The target was a LysR family transcriptional regulator substrate-binding protein from Pseudomonas.

Target sequence: MQLQGSIRLGATEQVPMAELSNLLGQFSRQHRQLDVRIVVEQSHVLRQALVDRELDLALHQDFIPRIEARDQLLWTEQVHWCARPGWQPAPDECVRLITFAPGCFYRQLAQERLSALSIRWQVVVECGSVEGVVSAIAAGLGIGLLSSDHLDKRVEVYRPFDQRMPLPEVANVLRFAEDSPEPRLQALQQLLIQALHRG

Starting minibinder sequence: MSFIEKVQEKVKERVKEEAKKLGVPVKFPPLPKDDDDEGWASAELEKDGYTYFVFFFWRRTKDGVELKSEIKIVKNEN

Predicted structure:
């Protein structure tokens, strides 16, 4: 019996779209009568969209202590201060902050941590995507917060801040709009668990 | 009392509890001022060459404020 219908999936902007798109392409080939639609938004927007029944399920991110029993854990990540390899701070002691759009909790976290240590900062790049933030850091425009999955050859942990400013862990989780998801949603859940769960 | 004032009181109470458990003086963090529905803050307590970072996470609920905490311990450098 083939699964039919539509799936409205939300995903946090913090997950690399290329990997998710590849998984959704695989899912669509396995279930040709399903129509999967995806929106990318900040996690707090996704959680509200589930409440409003605008989405069927969401891959969202939150701090581990705020994860609920109804959330299906996929993986956890450590948040880090990141810079390009060999980056040196500016002599004027003002942090050139590369950050996400307003409302993103990574932005709020960076600003709170710098303010708590009385470190001056100026937002020099604001971008709504992980790739945009990574690219700006890699170009040497400044530093910013990223989760551990986005560390690569272009960006590394900025140890002086990472050691002075411990940062919380975050979890990437699935949440359904309904408590008893239909079979088509369960099928997508199982694919995402099989592909992304890290234990 | 406003939502953010309730958050501030809960943070102060939890800092006092953690300081008492460690047997160290209370040190309040900068208290959150934004009226967002969710957020976080942190406090730092020191004991015997270690810094205990107490992270607070809150969320507005229908009944008020839900506050959770997590502690990370870092060895101080000389």
């Amino acid at each position: 019996m083939q699964l039919q219908g539509s799936i409205r999936l939300g995903a946090t902007e913090q997950v690399p779209m290329a990997e998710l798109s590849n998984l959704l392409g695989q899912f669509s080939r396995q279930h040709r009568q399903l129509d999967v639609r995806i929106v990318v938004e900040q996690s707090h927007v996704l959680r509200q969209a589930l409440v409003d029944r605008e989405l069927d399920l969401a891959l969202h991110q939150d701090f581990i202590p705020r994860i609920e029993a109804r959330d299906q854990l996929l993986w956890t990540e450590q948040v880090h201060w990141c810079a390009r390899p060999g980056w040196q701070p500016a002599p004027d002691e003002c942090v050139r902050l590369i950050t996400f759009a307003p409302g993103c909790f990574y932005r709020q976290l960076a600003q709170e941590r710098l303010s708590a240590l009385s470190i001056r900062w100026q937002v020099v790049v604001e971008c709504g995507s992980v790739e945009g933030v990574v690219s700006a850091i890699a170009a040497g425009l400044g530093i910013g917060l990223l989760s551990s999955d986005h560390l690569d050859k272009r960006v590394e942990v900025y140890r002086p801040f990472d050691q002075r400013m411990p940062l919380p862990e975050v979890a990437n989780v699935l949440r359904f709009a309904e408590d008893s998801p239909e079979p088509r949603l369960q099928a997508l859940q199982q694919l995402l668990i099989q592909a992304l769960h890290r234990g | 009392m406003s939502f953010i004032e309730k958050v501030q009181e809960k943070v102060k109470e939890r800092v006092k509890e953690e300081a008492k458990k460690l047997g160290v003086p209370v040190k309040f963090p900068p208290l959150p001022k934004d009226d967002d529905d969710e957020g976080w803050a942190s406090a730092e307590l020191e004991k015997d060459g270690y810094t205990y970072f107490v992270f607070f996470f809150w969320r507005r609920t229908k009944d008020g404020v839900e506050l959770k905490s997590e502690i990370k311990i870092v060895k101080n450098e000389n």

All structures and binding outcomes here are a model's predictions, not measurements.

## Round 1: Glu77Asn

Glu77Asn left computed binding essentially unchanged. This binder loop residue only grazed target Gln163 as glutamate and made no lasting contact as asparagine, suggesting a peripheral position. The starting design remained the running best.

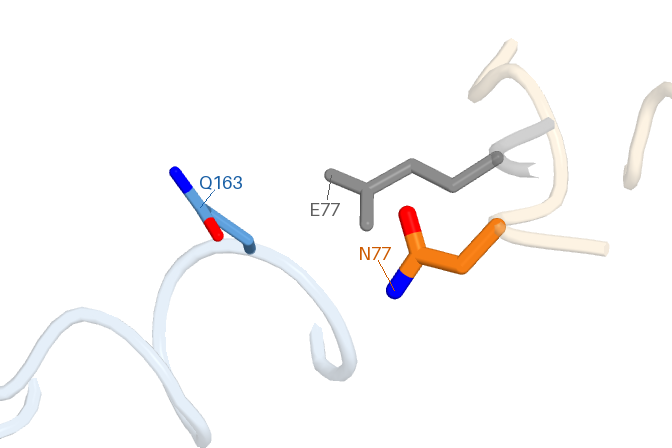
Glu77Asn beside target Gln163, with the old side chain in gray, the new one in orange and the target in blue. These views use one predicted model apiece and draw its polar contacts as dashes; the text follows the consensus of the predictions, so the two can differ.

## Round 2: Phe57Arg

Phe57Arg was predicted to be severely damaging and was discarded. In the binder's second strand, Phe57 had rested against target Phe63, Pro65, Arg66 and Pro168; the mutant could not be placed reliably. A positive charge probably suited neither this largely nonpolar patch nor its arginine.

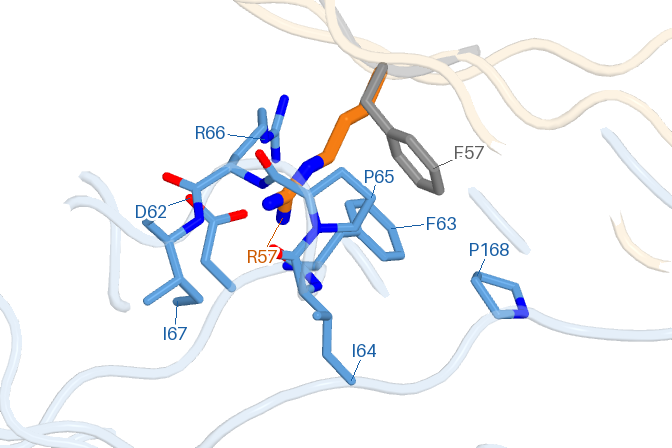
Phe57Arg overlaid on the earlier pose, with target Phe63, Pro65, Arg66 and Pro168.

## Round 3: Gly39Pro/Ser42Glu

Computed binding went down sharply with Gly39Pro/Ser42Glu, and the pair was dropped. In the binder's first strand, the Gly39 backbone had hydrogen-bonded to target Arg66, and Ser42 to target Arg113. Proline may have distorted the strand, but the new pose was uncertain and either mutation could have been responsible.

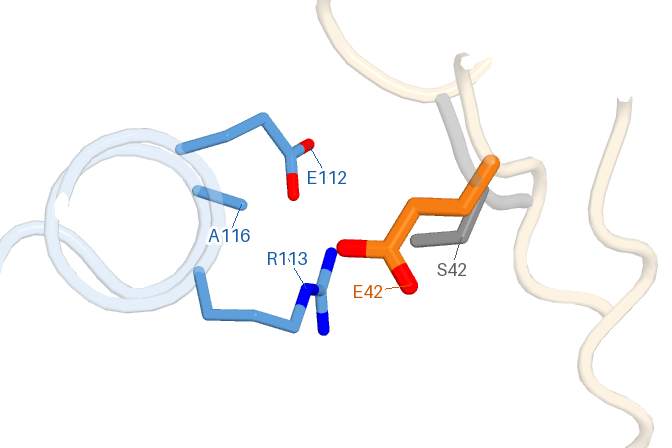
Ser42Glu overlaid on the earlier pose, with target Glu112, Arg113 and Ala116.

## Round 4: Glu38Tyr

Glu38Tyr was computed to be unfavorable and was not kept. Binder Glu38, in the first strand, had formed a salt bridge with target Arg47 and lain against Arg66, although close to the like-charged Asp62. No dependable pose emerged for tyrosine; losing an acid beside two arginines was a plausible cost.

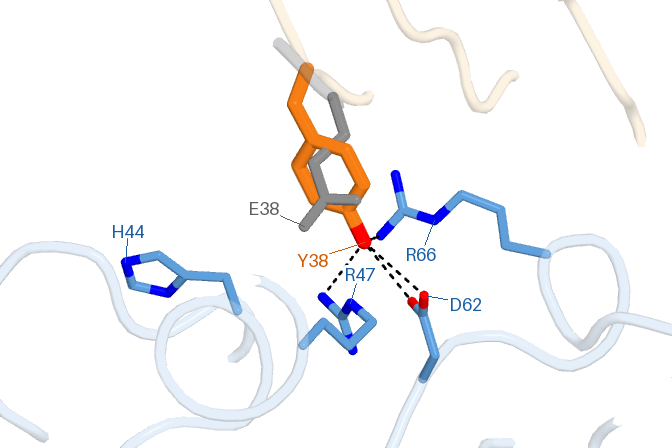
Glu38Tyr with target His44, Arg47, Asp62 and Arg66.

## Round 5: Lys72Ile

The modelled interface deteriorated with Lys72Ile, so lysine stayed. From the binder's third strand, it had only brushed target Gln78, Leu167, Pro168 and Glu169. The mutant's placement was uncertain, and these faint contacts did not explain the decline.

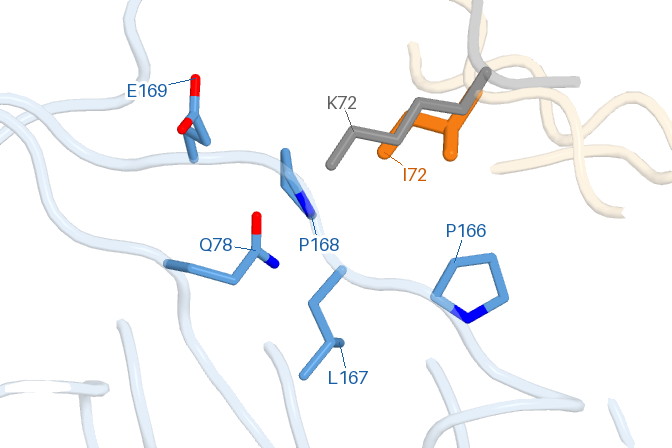
Lys72Ile with target Gln78 and Pro166 through Glu169.

## Round 6: Ser42Pro/Phe53Asp

Ser42Pro/Phe53Asp was expected to hurt binding badly and was rejected. Binder Ser42 had hydrogen-bonded to target Arg113, while binder Phe53, in the second strand, had leaned on target Pro166. The mutant had no reliable pose. Proline within a strand, a charge against a nonpolar ring, or both could have accounted for the loss.

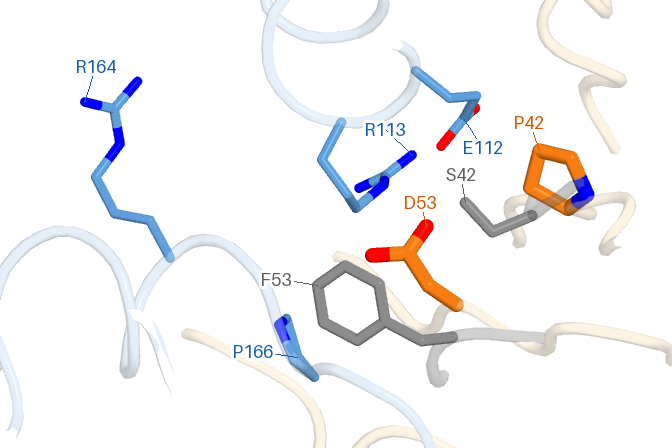
Ser42Pro/Phe53Asp overlaid on the earlier pose, with target Glu112, Arg113, Arg164 and Pro166.

## Round 7: Glu44Ile

With Glu44Ile, computed binding went up. Glutamate in the binder's first strand had scarcely reached target Arg113 and Leu117, whereas isoleucine packed against Leu117, probably a better match for that hydrophobic helix residue.

Contacts also shifted elsewhere: binder Phe55 moved from target Pro166 to Pro168, binder Ser42 gained a hydrogen bond to target Glu112, and binder Trp40 lost its packing against target Arg113. This design became the running best.

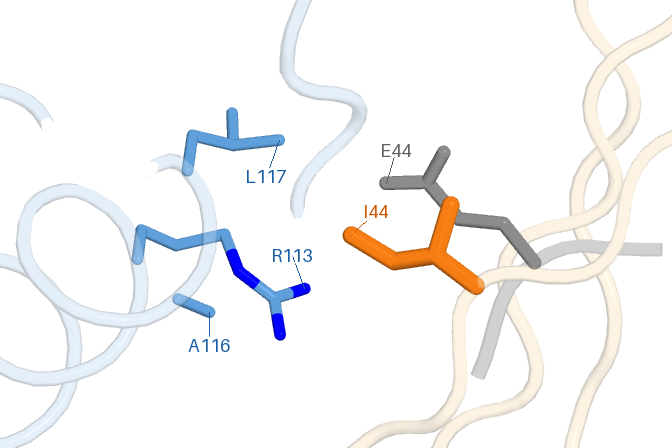
Glu44Ile with target Arg113, Ala116 and Leu117.

## Round 8: Phe53His/Glu66Asp

The modelled interface improved greatly with Phe53His/Glu66Asp, and both mutations were carried forward. Binder His53 preserved the contact with target Pro166 and added a hydrogen bond to Arg113, as a ring containing nitrogen can. Binder Trp40 regained its contact with target Arg113, and binder Ile44 reached target Ala116.

Binder position 66, in the third strand, had no persistent target contact before or after. Histidine was therefore the likelier contributor, although neither mutation was tested alone.

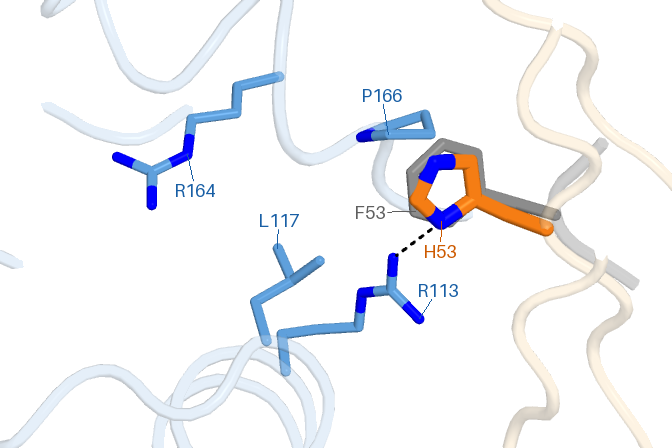
Phe53His with target Arg113, Leu117, Arg164 and Pro166.

## Round 9: Phe57Gly

Phe57Gly was predicted to be damaging and was set aside. Glycine only skimmed target Phe63, Pro65 and Arg66 and no longer reached Pro168. Binder Trp40 picked up target Phe105 and Gln108, but such gains apparently could not replace the missing ring.

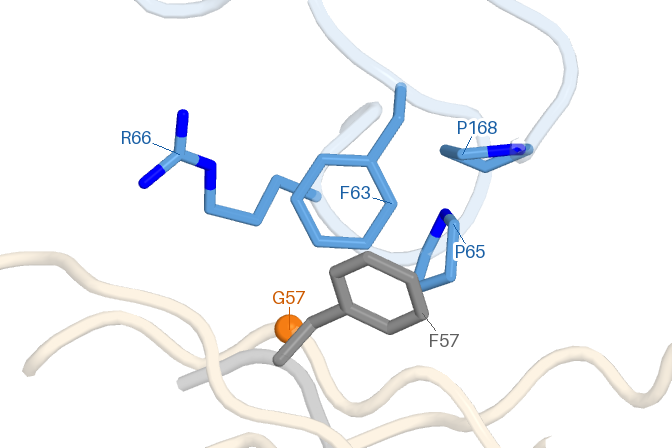
Phe57Gly with target Phe63, Pro65, Arg66 and Pro168.

## Round 10: Trp40Ile/His53Tyr

Trp40Ile/His53Tyr was predicted to be tolerated but brought no gain, leaving the running best unchanged. In the binder's first strand, Ile40 kept tryptophan's contacts with target Phe63, Leu109 and Glu112, exchanging Arg113 for Gln108. Binder Tyr53 still met target Pro166 but lacked the hydrogen bond to Arg113. New interactions, including a salt bridge from binder Arg59 to target Asp62, may have offset the losses.

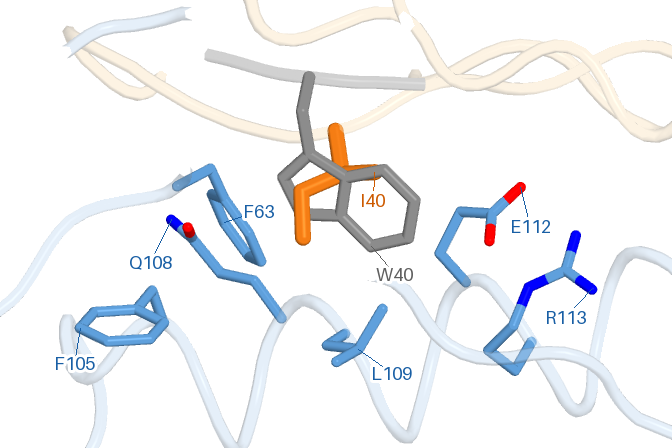
Trp40Ile with target Phe63, Gln108, Leu109, Glu112 and Arg113.

## Round 11: Glu70Trp

Computed binding went down with Glu70Trp, which was not retained. Glutamate in the binder's third strand had touched target Pro65, and tryptophan added Phe63 and Pro168. However, binder Gly39 lost its backbone hydrogen bond to target Arg66, and binder Trp40 its packing against target Arg113. The bulky ring may have won local contact by displacing other parts of the interface.

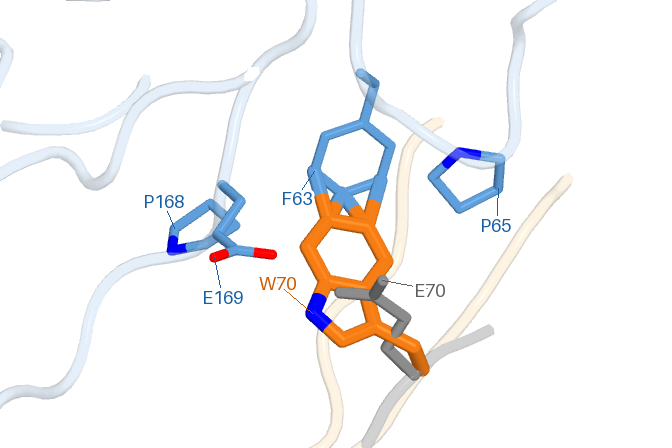
Glu70Trp with target Phe63, Pro65, Pro168 and Glu169.

## Round 12: Phe57Trp

Phe57Trp was computed to be unfavorable, and phenylalanine stayed. Both rings contacted target Phe63, Pro65, Arg66 and Pro168, so local contacts offered little explanation. Binder Arg59 gained a salt bridge with target Asp62 while approaching the like-charged Arg47 and Arg66. The larger ring may simply have fitted less well.

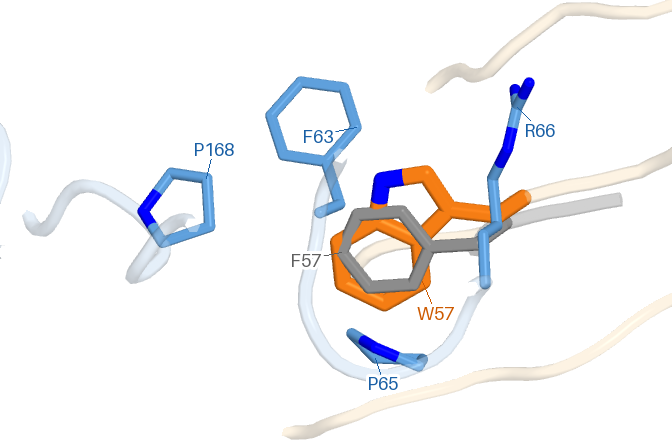
Phe57Trp with target Phe63, Pro65, Arg66 and Pro168.

## Round 13: Trp40Phe

Trp40Phe was predicted to be advantageous and joined the running best. Phenylalanine retained the contacts with target Phe63, Leu109, Glu112 and Arg113, and binder Phe55 regained target Pro166. The smaller ring perhaps let the sheet settle more comfortably. Binder Arg59 again bridged to target Asp62, but that bridge had also accompanied neutral and unfavorable outcomes, so it was unlikely to be the whole explanation.

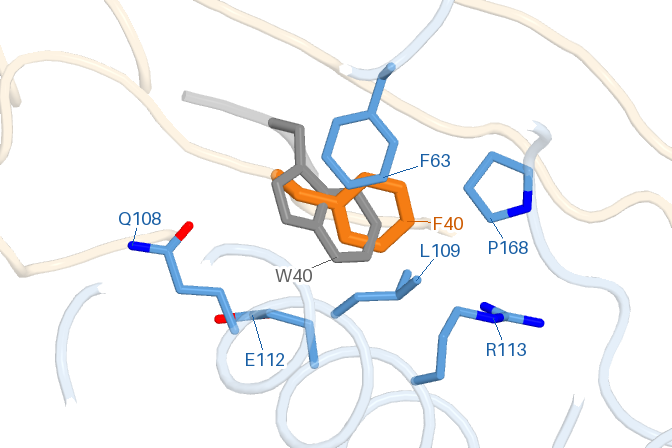
Trp40Phe with target Phe63, Leu109, Glu112 and Arg113.

## Round 14: Glu38Tyr/Phe40Asn

Glu38Tyr/Phe40Asn made the modelled interface deteriorate, and neither mutation was kept. Binder Tyr38 lay against target His44 and Arg66 but gave up glutamate's salt bridges with Arg47 and Arg66. Binder Asn40 held only target Phe63, losing Leu109, Glu112 and Arg113. Both losses plausibly mattered, although Glu38Tyr alone had already been unfavorable in the starting design.

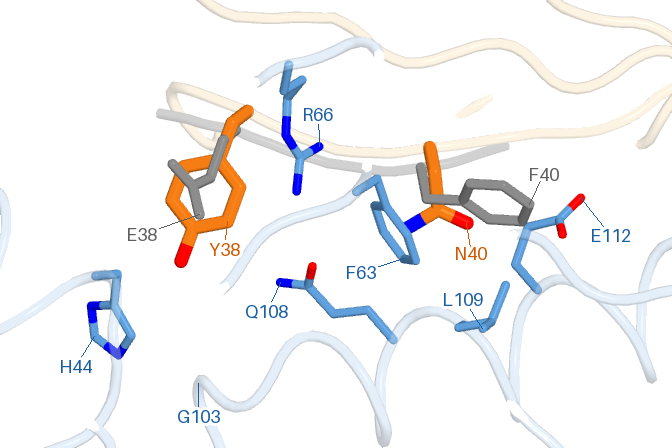
Glu38Tyr/Phe40Asn with target His44, Phe63, Arg66, Leu109 and Glu112.

## Round 15: Phe40Val/Trp58Asp

Phe40Val/Trp58Asp was expected to hurt binding severely and was discarded. Binder Phe40 had spanned target Phe63 and the helix bearing Leu109, while the backbone of binder Trp58, in the second strand, had hydrogen-bonded to target Arg66. Valine may have been too short, or aspartate may have unsettled the strand; without a trustworthy pose or single mutants, the cause remained open.

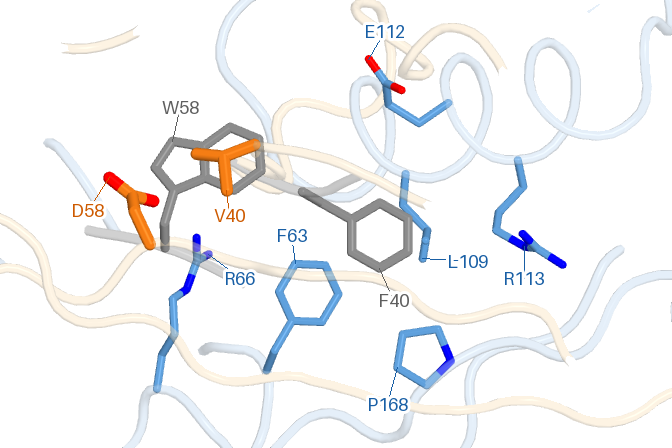
Phe40Val/Trp58Asp overlaid on the earlier pose, with target Phe63, Arg66, Leu109 and Arg113.

## Round 16: Lys68Tyr

Computed binding held about steady with Lys68Tyr, which was not adopted. Lysine in the binder's third strand had both touched target Pro65 and hydrogen-bonded to its backbone. Tyrosine lost that bond but lay against Pro65 and Arg66, while binder Arg59 lost a salt bridge with target Glu68. The added packing may have balanced the polar losses.

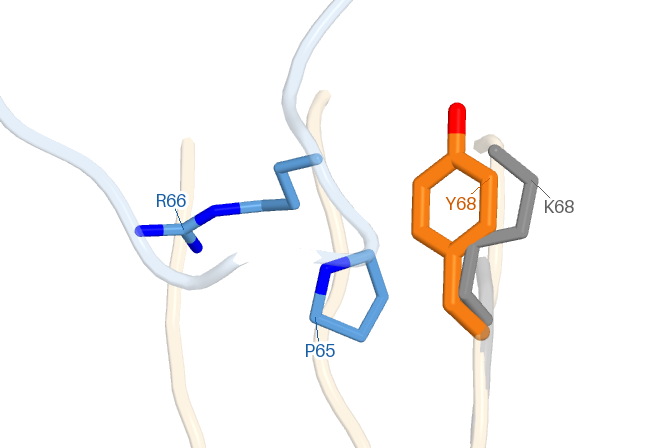
Lys68Tyr with target Pro65 and Arg66.

## The final design

The overall best design came from round 13 and carried Trp40Phe/Glu44Ile/Phe53His/Glu66Asp. Its computed binding was far above that of the starting design, and its interface was predicted with confidence.

Final sequence: MSFIEKVQEKVKERVKEEAKKLGVPVKFPPLPKDDDDEGFASAILEKDGYTYHVFFFWRRTKDGVDLKSEIKIVKNEN

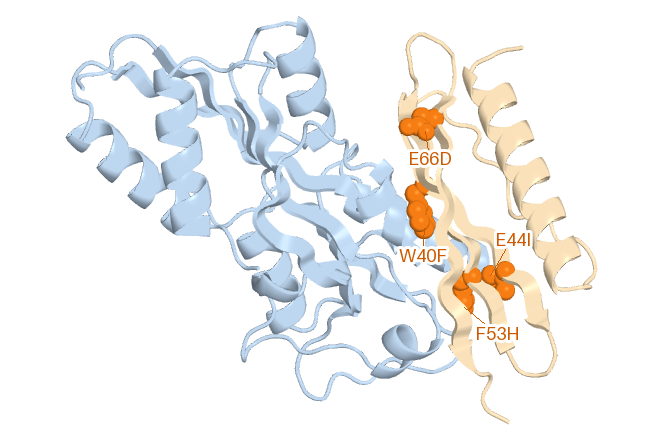
The final complex, with the target in pale blue, the binder in pale orange and side chains that differ from the start as orange spheres.

The predictions favored a sheet presenting moderately sized hydrophobic side chains. Phenylalanine did best at binder position 57, against target Phe63, Pro65, Arg66 and Pro168, and at binder position 40, against target Phe63, Leu109, Glu112 and Arg113. Binder Ile44 suited target Ala116 and Leu117, while binder Phe55 covered target Pro166 through Pro168. At binder position 53, a ring against target Pro166 appeared useful, with histidine favored as part of a double mutation.

The favored design also relied on polar contacts: an acid at binder position 38 paired with target Arg47 and Arg66, and binder Arg59 with target Asp62 and Glu68. The backbones of binder Gly39 and Trp58 hydrogen-bonded to target Arg66, and binder Ser42 and His53 to target Arg113.

On the binder, the predictions argued against arginine, glycine or tryptophan at 57, tyrosine at 38, tryptophan at 70 and isoleucine at 72. Double mutants cautioned more tentatively against prolines in the first strand, short side chains at 40 and aspartate at 53 or 58. Fit appeared to matter more than bulk, since added contacts did not reliably raise computed binding.